Side-chain substitutions in a nanobody designed against phosphopantetheine adenylyltransferase

Target, a bacterial phosphopantetheine adenylyltransferase: MGNAVIYPGSFDPPTEGHMNVIERASKVFDRVIVAVAINSTKQSVFTPDERVSLLKKIFKDNASIEVDKFEDRLLVDYAKSKKVNVIIRGLRTVSDYEFENQMSLANRKLAPNIEILFMMAESRYSHFSSSLIKEIARLGGPVEGMLDPSIAKKLKEKLLK

Starting nanobody: QVQLQESGGGSVQAGGSLRLSCVASGSTSSISYMDWYRQAPGKQRELVAGITKNGKTYYGDFVKGRFTISRDNAKNTVYLQMDSLKPEDTAVYYCAANDELDLDGQEFYWGHGTQVTVSS

In silico complex, binder last:
């Protein structure tokens, strides 16, 4: 069972902030499972398979990183199914902390053997969520430095069609 | 996108009971958790109880079996039955909801709160 961690997210799309956390986690943990979380009741810009494919392409040369998806399941139930007792989340802002703390309180009650760790975002990524980036792109605004160039191109194509 | 409206607060003598309700409206199918928190004057908010979309429940340590959370999915309503109330349960009680699966959207919604006062 090596030193494994789950990094869950919507990754719609994957951002430079996400890539930064994944790369840093891969230097601390032997195995990082990048887990695409799917809420089937919500629309997404990228399909689940597209998100998995984008992440696999980005990390194809790092054997410590694997990409998975899970749908309409509790995060802690997914973690149990993978036999991983550590979940990592990124923190960018004060409001992220409040959200993440509240989710952690619930998850600790649901699965007390699963530890949730936080990694502070680098300041250059601290203001850019996937949701904000999508809104900027819908308005025709620049997304350079927030997304991998190939992802930025695909995002613009999806939103303009 | 989600609006939460609490009701059922009020004043009660120690040992009494109250039932709080929280009605969710808007994009409610996306909600993974609905929780009750409370905040007494000068204190931080603390988790009272919560219930997941699939019906799992959890409670703050101080509850010790006195409170029961439940939900009516048809009405998008979560209830907190509070029995054996103590003066230390006096607080504003807040309903909260979130979508754990939209982790990058970080959607956490709060109600406006309902006052519970327990007199000795």
């Amino acid at each position: 069972m090596g030193n494994a961690v789950i990094y869950p997210g919507s990754f719609d799309p994957p951002t430079e902030g996400h890539m930064n956390v994944i790369e840093r986690a891969s230097k601390v943990f032997d195995r990082v499972i990048v887990a695409v979380a799917i809420n089937s009741t919500k629309q997404s810009v990228f399909t689940p398979d597209e998100r998995v494919s984008l992440l696999k392409k980005i990390f194809k040369d790092n054997a410590s990183i694997e990409v998975d998806k899970f749908e309409d399941r509790l995060l802690v139930d997914y973690a149990k199914s993978k036999k991983v007792n550590v979940i990592i989340r990124g923190l960018r802002t004060v409001s992220d902390y409040e959200f993440e703390n509240q989710m952690s309180l619930a998850n600790r009650k649901l699965a007390p053997n699963i530890e949730i760790l936080f990694m502070m975002a680098e300041s250059r990524y601290s203001h850019f969520s996937s949701s904000l980036i999508k809104e900027i792109a819908r308005l025709g605004g620049p997304v350079e430095g927030m997304l991998d160039p190939s992802i930025a191109k695909k995002l613009k194509e999806k939103l303009l069609k | 996108q989600v609006q939460l409206q609490e009701s059922g607060g009020g004043s009660v003598q120690a040992g009494g009971s109250l039932r709080l309700s929280c009605v969710a409206s808007g994009s409610t199918s996306s909600i993974s958790y609905m929780d009750w928190y409370r905040q007494a004057p000068g204190k931080q908010r603390e988790l009272v109880a919560g219930i997941t979309k699939n019906g799992k429940t959890y409670y703050g340590d101080f509850v010790k079996g006195r409170f029961t959370i439940s939900r009516d999915n048809a009405k998008n309503t979560v209830y907190l039955q509070m029995d054996s109330l103590k003066p230390e349960d006096t607080a504003v009680y807040y309903c909260a909801a979130n979508d754990e699966l939209d982790l990058d959207g970080q959607e956490f919604y709060w109600g406006h709160g309902t006052q519970v006062t327990v007199s000795s």

In the starting model, the binder's CDR3 loop lay among target residues 8–11, 38–42 and 70–75, near the target's Arg89 and Arg92. CDR1, CDR2 and framework residues covered target Leu74 and the helical surface from Gln102 to Leu110. All structures and binding outcomes here were computed, not measured. Numbering is sequential along each chain and follows no antibody scheme.

The first mutant, Tyr33→Ile, replaced a CDR1 ring that rested on target Ala106 and Leu110 and hydrogen-bonded to Asn107. The substitution was predicted to be neutral, and the starting design remained the running best. Isoleucine made no lasting contact, while binder Glu100 lost its own bond to target Asn107 and reached Leu74. The tyrosine apparently contributed little net benefit.

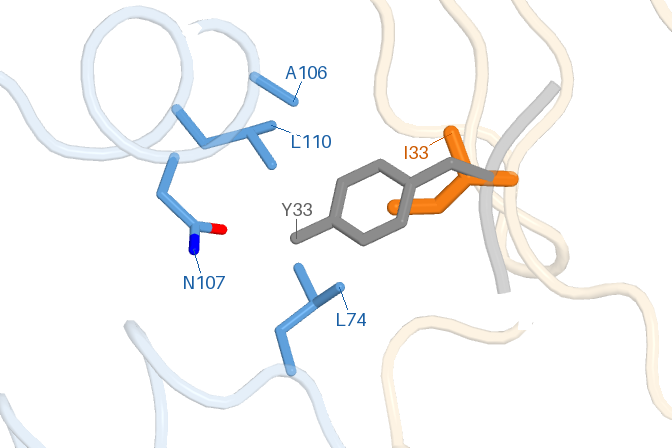
Tyr33→Ile beside target Leu74, Ala106, Asn107 and Leu110, with the old side chain gray, the new one orange and target residues blue. Each close-up shows one of several predicted models, with close polar atoms joined by dashes; a bond that most other predictions lack is treated as absent in the text.

Ser30→Asp + Tyr33→Pro + Tyr59→Ile changed the same ring, a serine lying against target Lys42 and a tyrosine grazing target Lys109. This mutant was expected to be a far weaker binder and was discarded. It could not be placed reliably on the target. Proline may have distorted CDR1, but its effect could not be separated from the others.

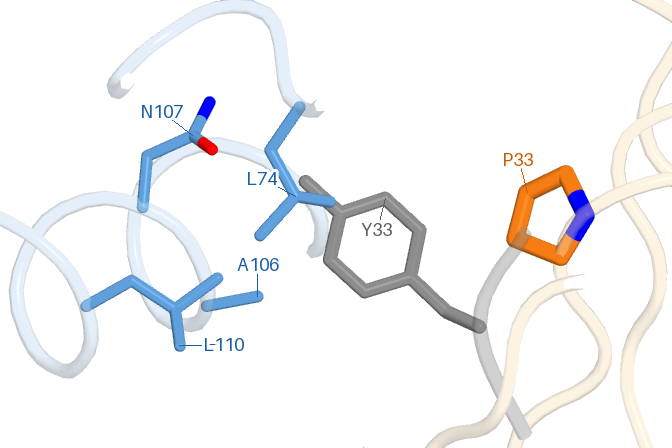
Tyr33→Pro with target Leu74, Ala106, Asn107 and Leu110.

Tyr33→Phe removed only the hydroxyl from the residue bonded to target Asn107. It outperformed the starting design in silico and became the running best. The ring touched target Leu74 as well as Ala106, Asn107 and Leu110, and binder Gln106 gained contact with target Asp96. This largely nonpolar patch probably suited a plain aromatic ring, which could span a distance that isoleucine could not.

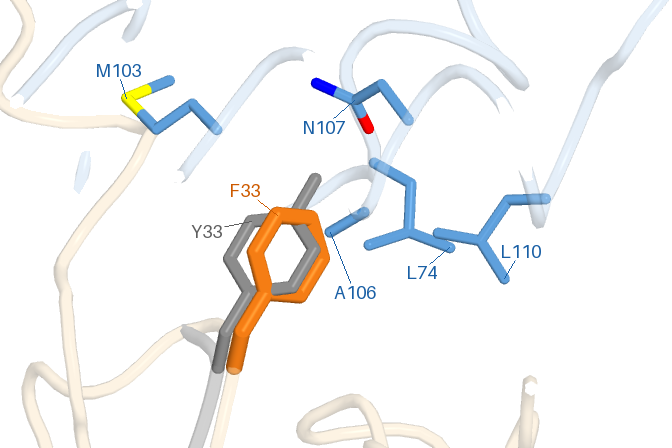
Tyr33→Phe among target Leu74, Met103, Ala106, Asn107 and Leu110.

With Phe33 in place, Leu101→Ile altered a CDR3 residue nestled among target Ile38, Asn39, Phe70 and Asp72. The modelled interaction got weaker, so leucine stayed. Isoleucine lost touch with target Phe70, and binder Leu103 lost its backbone hydrogen bond to target Ser10. Isoleucine branches closer to the backbone than leucine, which may have disturbed the seating of the loop.

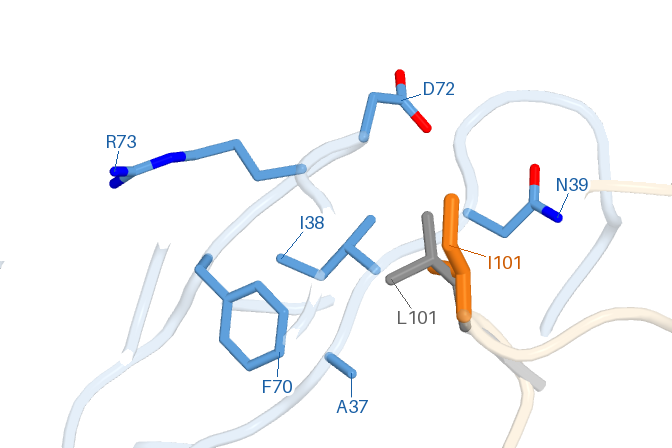
Leu101→Ile with target Ile38, Asn39, Phe70 and Asp72.

Next came Ser30→Thr + Thr52→Ile + Asp104→Glu. The serine touched target Asn39 and Lys42, the threonine lay on target Leu74 and Leu110, and the aspartate hydrogen-bonded to target His18 and the backbone of Ser10 and Phe11. A large predicted loss ruled the mutant out. Binder Ile52 kept the old partners, but Thr30 only brushed target Thr41, and the glutamate traded the aspartate's network for a bond to target Ser130. An overlong acid was a plausible cause, though it was not tested alone.

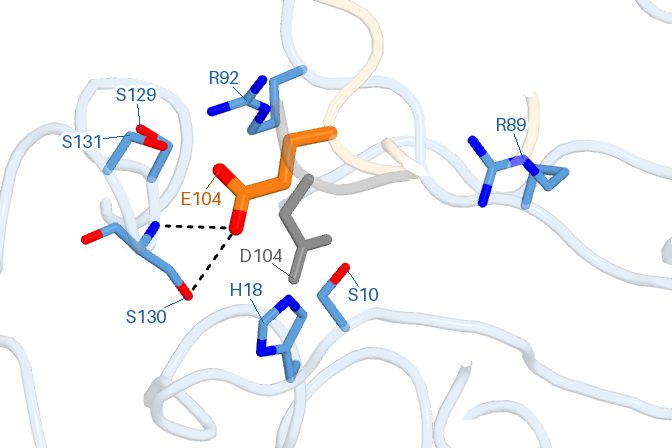
Asp104→Glu near target Ser10, His18 and Ser130.

Ser32→Gln lengthened a CDR1 residue that had no persistent contact with the target. It was predicted to be beneficial and joined Phe33 in the running best. The glutamine just reached target Asn39, too faint a contact to explain the result.

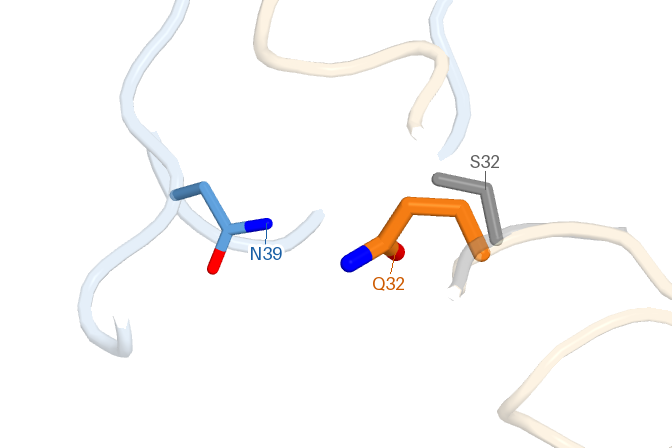
Ser32→Gln beside target Asn39.

Tyr59→Glu put an acid in place of the CDR2 ring at the edge of target Lys109. The mutant underperformed in silico and was dropped. Glutamate still only skimmed the lysine and formed no salt bridge, while binder Asn98 gained contact with target Met103. These contacts did not account for the loss.

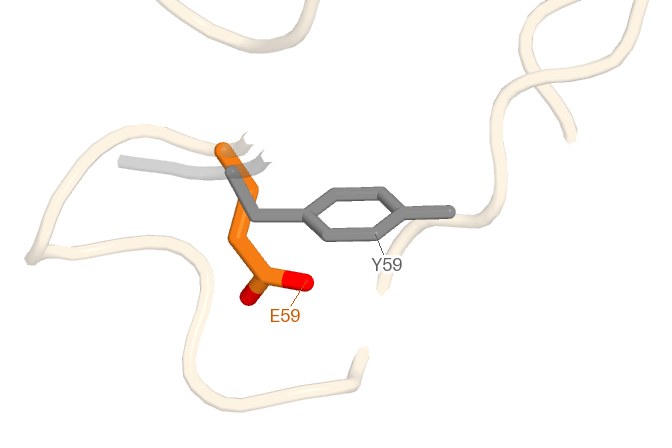
Tyr59→Glu, with no target residue close enough to be drawn.

Gln32→Ala + Lys56→Arg + Leu101→Ile altered the glutamine near target Asn39, the leucine beside target Phe70, and a lysine that lay across target Leu74 and Leu110 and paired with Asp77. The modelled interaction became much weaker, and the running best stood. Alanine made no stable contact. Arginine kept the salt bridge but left target Leu74 and approached the positive Lys80. Isoleucine moved toward target Gly9, Ala37 and Leu75, and binder Glu100 lost its bond to target Asn107, suggesting that CDR3 had been displaced.

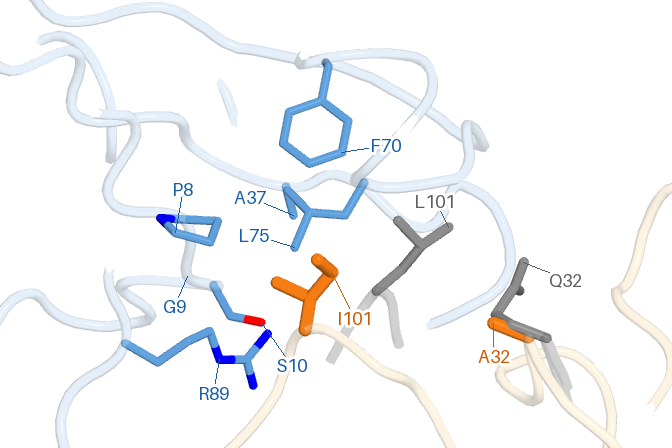
Leu101→Ile + Gln32→Ala with target Gly9, Ala37, Phe70 and Leu75.

Gly105→Asp added a side chain at a CDR3 position with no regular target partner. It was predicted to be deleterious, and glycine was retained. The aspartate hydrogen-bonded to target Ser129 and the backbone of Ser131, but neighbouring binder Gln106 lost its hold on target Arg92 and Asp96. The new bonds may have come at the cost of a loop shape that glycine allowed.

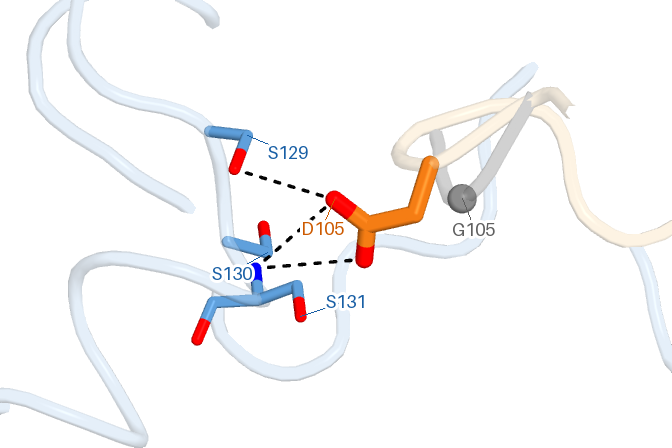
Gly105→Asp beside target Ser129, Ser130 and Ser131.

In Thr52→Glu + Asp102→Ala + Leu103→Gln, the threonine had rested on target Leu74 and Leu110, and the aspartate had bonded to target Ser10 and Lys42. The leucine had fitted against target Pro8, Gly9, Arg89 and Met103, its backbone bonded to Ser10 and Arg89. Predicted binding fell sharply, and the mutant was rejected. No dependable arrangement of the complex emerged. Placing polar groups on nonpolar surfaces while deleting a salt bridge could have done harm at any of these positions.

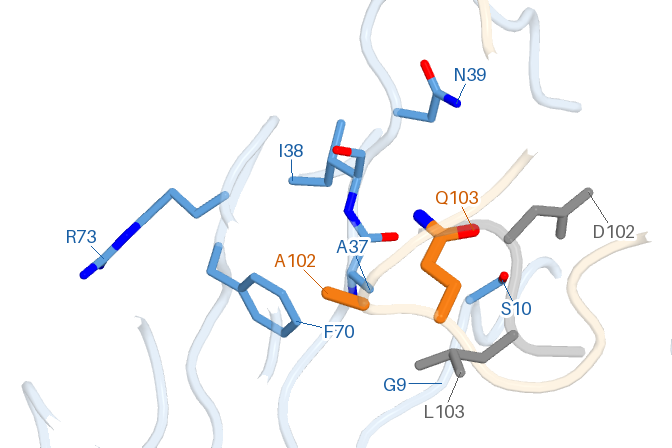
Leu103→Gln + Asp102→Ala, laid onto the earlier design's pose, with target Gly9, Ser10, Asn39 and Phe70.

Leu101→Ile was then made alone in the Gln32 background, where leucine still touched target Ile38, Asn39, Phe70 and Asp72. This mutant was expected to be a much weaker binder and was not kept. Isoleucine moved to target Gly9, Ala37 and Leu75, with a backbone bond to Arg89, and binder Leu103 lost target Pro8. Although the contacts differed between backgrounds, both single mutants suggested that side-chain shape mattered here beyond hydrophobicity. This substitution might also have accounted for much of the loss when it accompanied Ala32 and Arg56.

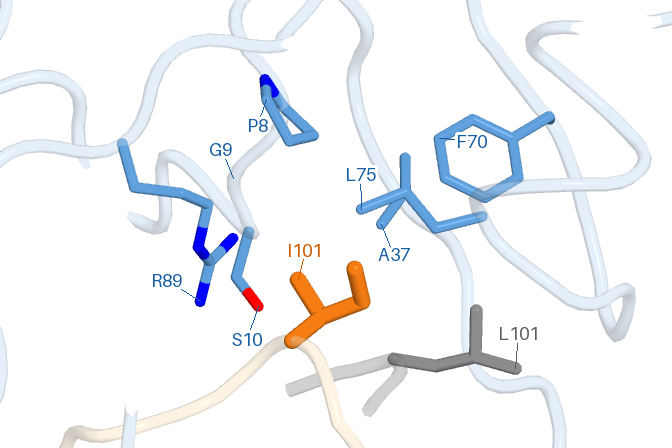
Leu101→Ile with target Gly9, Ala37, Leu75 and Arg89.

Asn98→Thr + Asp104→Thr + Phe108→Tyr changed an asparagine loosely adjoining target Phe99, Gln102 and Met103, the aspartate anchored at target Ser10, Phe11 and His18, and a ring on target Glu98 and Phe99. The combination was predicted to be strongly deleterious and was set aside. The whole binder shifted: its Thr104 met target Arg89 and Ile116, and its Phe33 left target Ala106, Asn107 and Leu110. Losing the aspartate's bonds may have released the loop, although the other substitutions could have contributed.

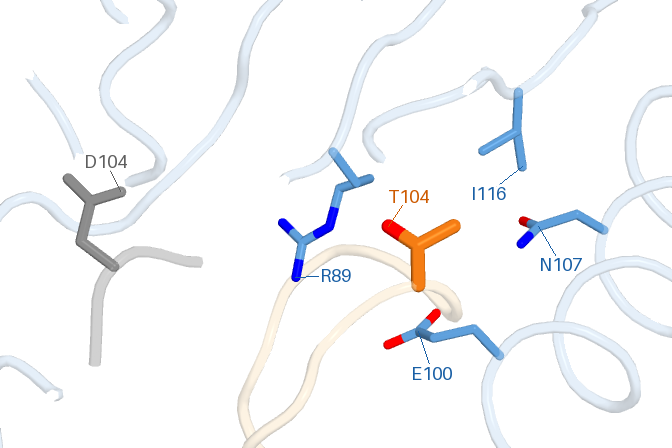
Asp104→Thr, with the old binder laid onto the new pose, near target Arg89, Glu100, Asn107 and Ile116.

Glu100→Asp shortened a binder side chain that lay along target Leu75 and Met103 and hydrogen-bonded to Asn107 and the Leu75 backbone. The result was a large predicted loss, leaving the running best unchanged. Aspartate held no consistent contact, and binder Leu101 came away from target Ile38 and Asn39. Because the charge was conserved, the likely requirement was glutamate's extra reach.

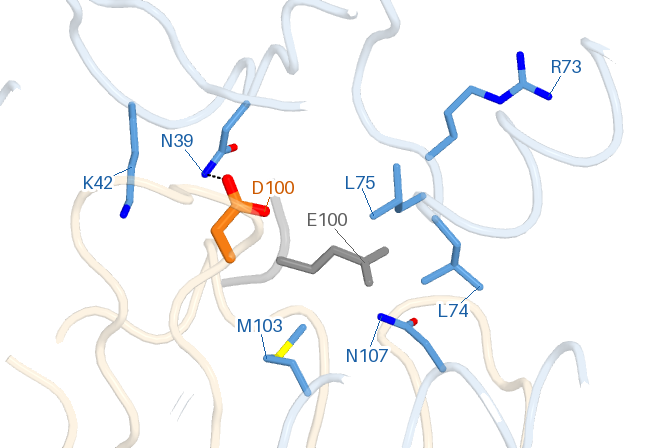
Glu100→Asp with target Leu74, Leu75, Met103 and Asn107.

Lys56→Arg + Ala96→Ser + Phe108→Val replaced the lysine paired with target Asp77, an alanine just within reach of target Gln102, and the ring on target Glu98 and Phe99. The modelled interaction got stronger, and this mutant became the running best. Arginine held target Asp77, Leu74 and Leu110 despite the nearby Lys80. The serine and binder Asn98 both hydrogen-bonded to target Gln102, which valine also touched, and binder Asn98 and Leu103 settled against target Phe99. A smaller residue at binder position 108 may have let the loop sit closer to the helix, but no substitution could be credited individually.

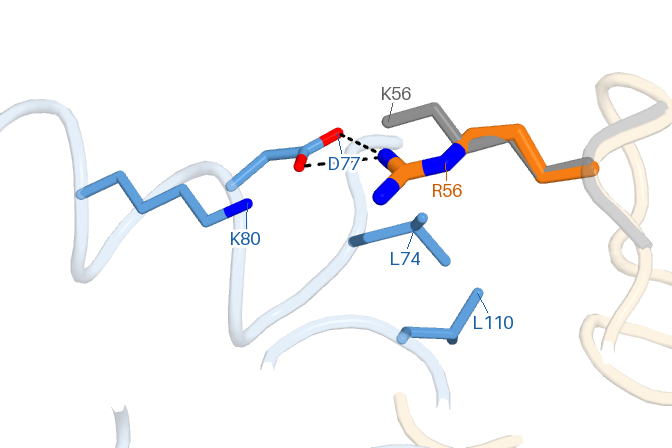
Lys56→Arg among target Leu74, Asp77, Lys80 and Leu110.

On that background, Leu101→Trp + Asp102→Glu + Gln106→Arg enlarged the leucine beside target Phe70, the aspartate paired with target Lys42, and a glutamine that bonded to target Arg92 and Glu100 and leaned on Phe99. The mutant underperformed by a wide margin in silico and was discarded. Glutamate kept the salt bridge, and arginine formed new ones with target Asp96 and Glu100, but lay close to target Arg89 and Arg92. Tryptophan reached target Ala37 and Arg73, while binder Leu103 lost its links to target Ser10 and Met103. Charge repulsion and crowding probably outweighed the added contacts.

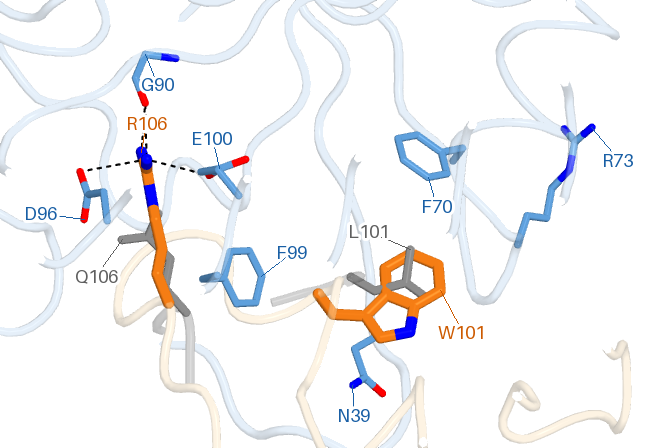
Leu101→Trp + Gln106→Arg with target Asn39, Phe70, Asp96, Phe99 and Glu100.

Glu100→Met + Leu101→Ile + Gln106→Tyr changed the same leucine and glutamine, together with the glutamate bridging target Leu75 and Asn107. A far weaker binder was expected, and the substitutions were not adopted. Methionine lay against the target helix from Phe99 to Ala106 without the glutamate's hydrogen bonds, and isoleucine lost target Ile38 and Phe70. Tyrosine bonded to target Arg89 and Glu100. The loss agreed with the single mutants at binder positions 100 and 101, leaving the tyrosine's own effect unknown.

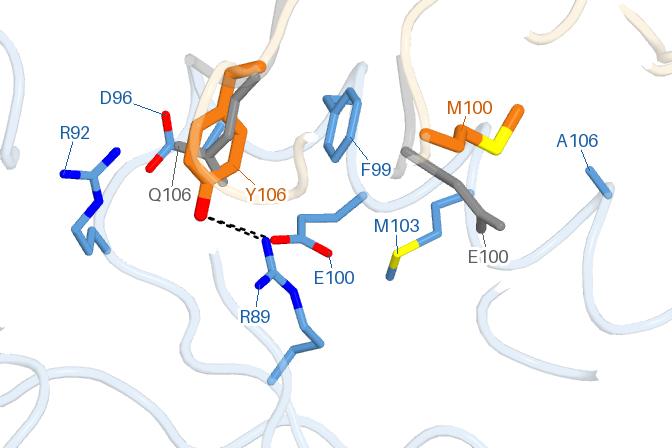
Gln106→Tyr + Glu100→Met with target Arg89, Phe99, Glu100, Met103 and Ala106.

The best design overall carried Ser32→Gln + Tyr33→Phe + Lys56→Arg + Ala96→Ser + Phe108→Val. It was expected to be a far stronger binder than the starting nanobody, and its interface was predicted with confidence.

Final nanobody: QVQLQESGGGSVQAGGSLRLSCVASGSTSSIQFMDWYRQAPGKQRELVAGITKNGRTYYGDFVKGRFTISRDNAKNTVYLQMDSLKPEDTAVYYCSANDELDLDGQEVYWGHGTQVTVSS

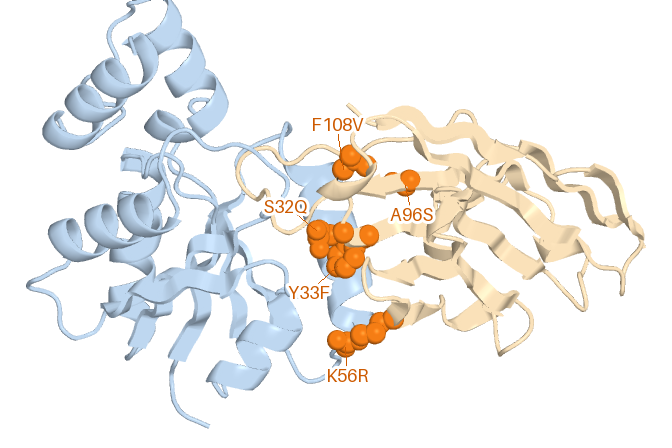
The final complex, with the target pale blue, the binder pale orange and side chains that differ from the start as orange spheres.

Against this target, the predictions favored an intact CDR3 core. This meant a glutamate at binder position 100, long enough to bridge target Leu75 and Asn107, and a leucine at 101 against target Ile38 and Phe70. Contacts and combined mutants also supported binder Asp102 at target Lys42, binder Leu103 at target Pro8 and Gly9, and binder Asp104 at target Ser10, Phe11 and His18. Beyond these, the best design kept a flexible Gly105 and an uncharged Gln106, the latter lying among target charges of both signs.

The predicted gains arose around that core. They favored phenylalanine at binder position 33 on the target's Leu74 and Leu110 patch, glutamine at 32, and, as a set, arginine at 56, serine at 96 and valine at 108, facing target Asp77 and the helix around Gln102. The predictions argued against changing the length or branching of the core side chains, even conservatively, against acids at binder positions 59 and 105, and against adding polar contacts at the expense of those that already seated the loop.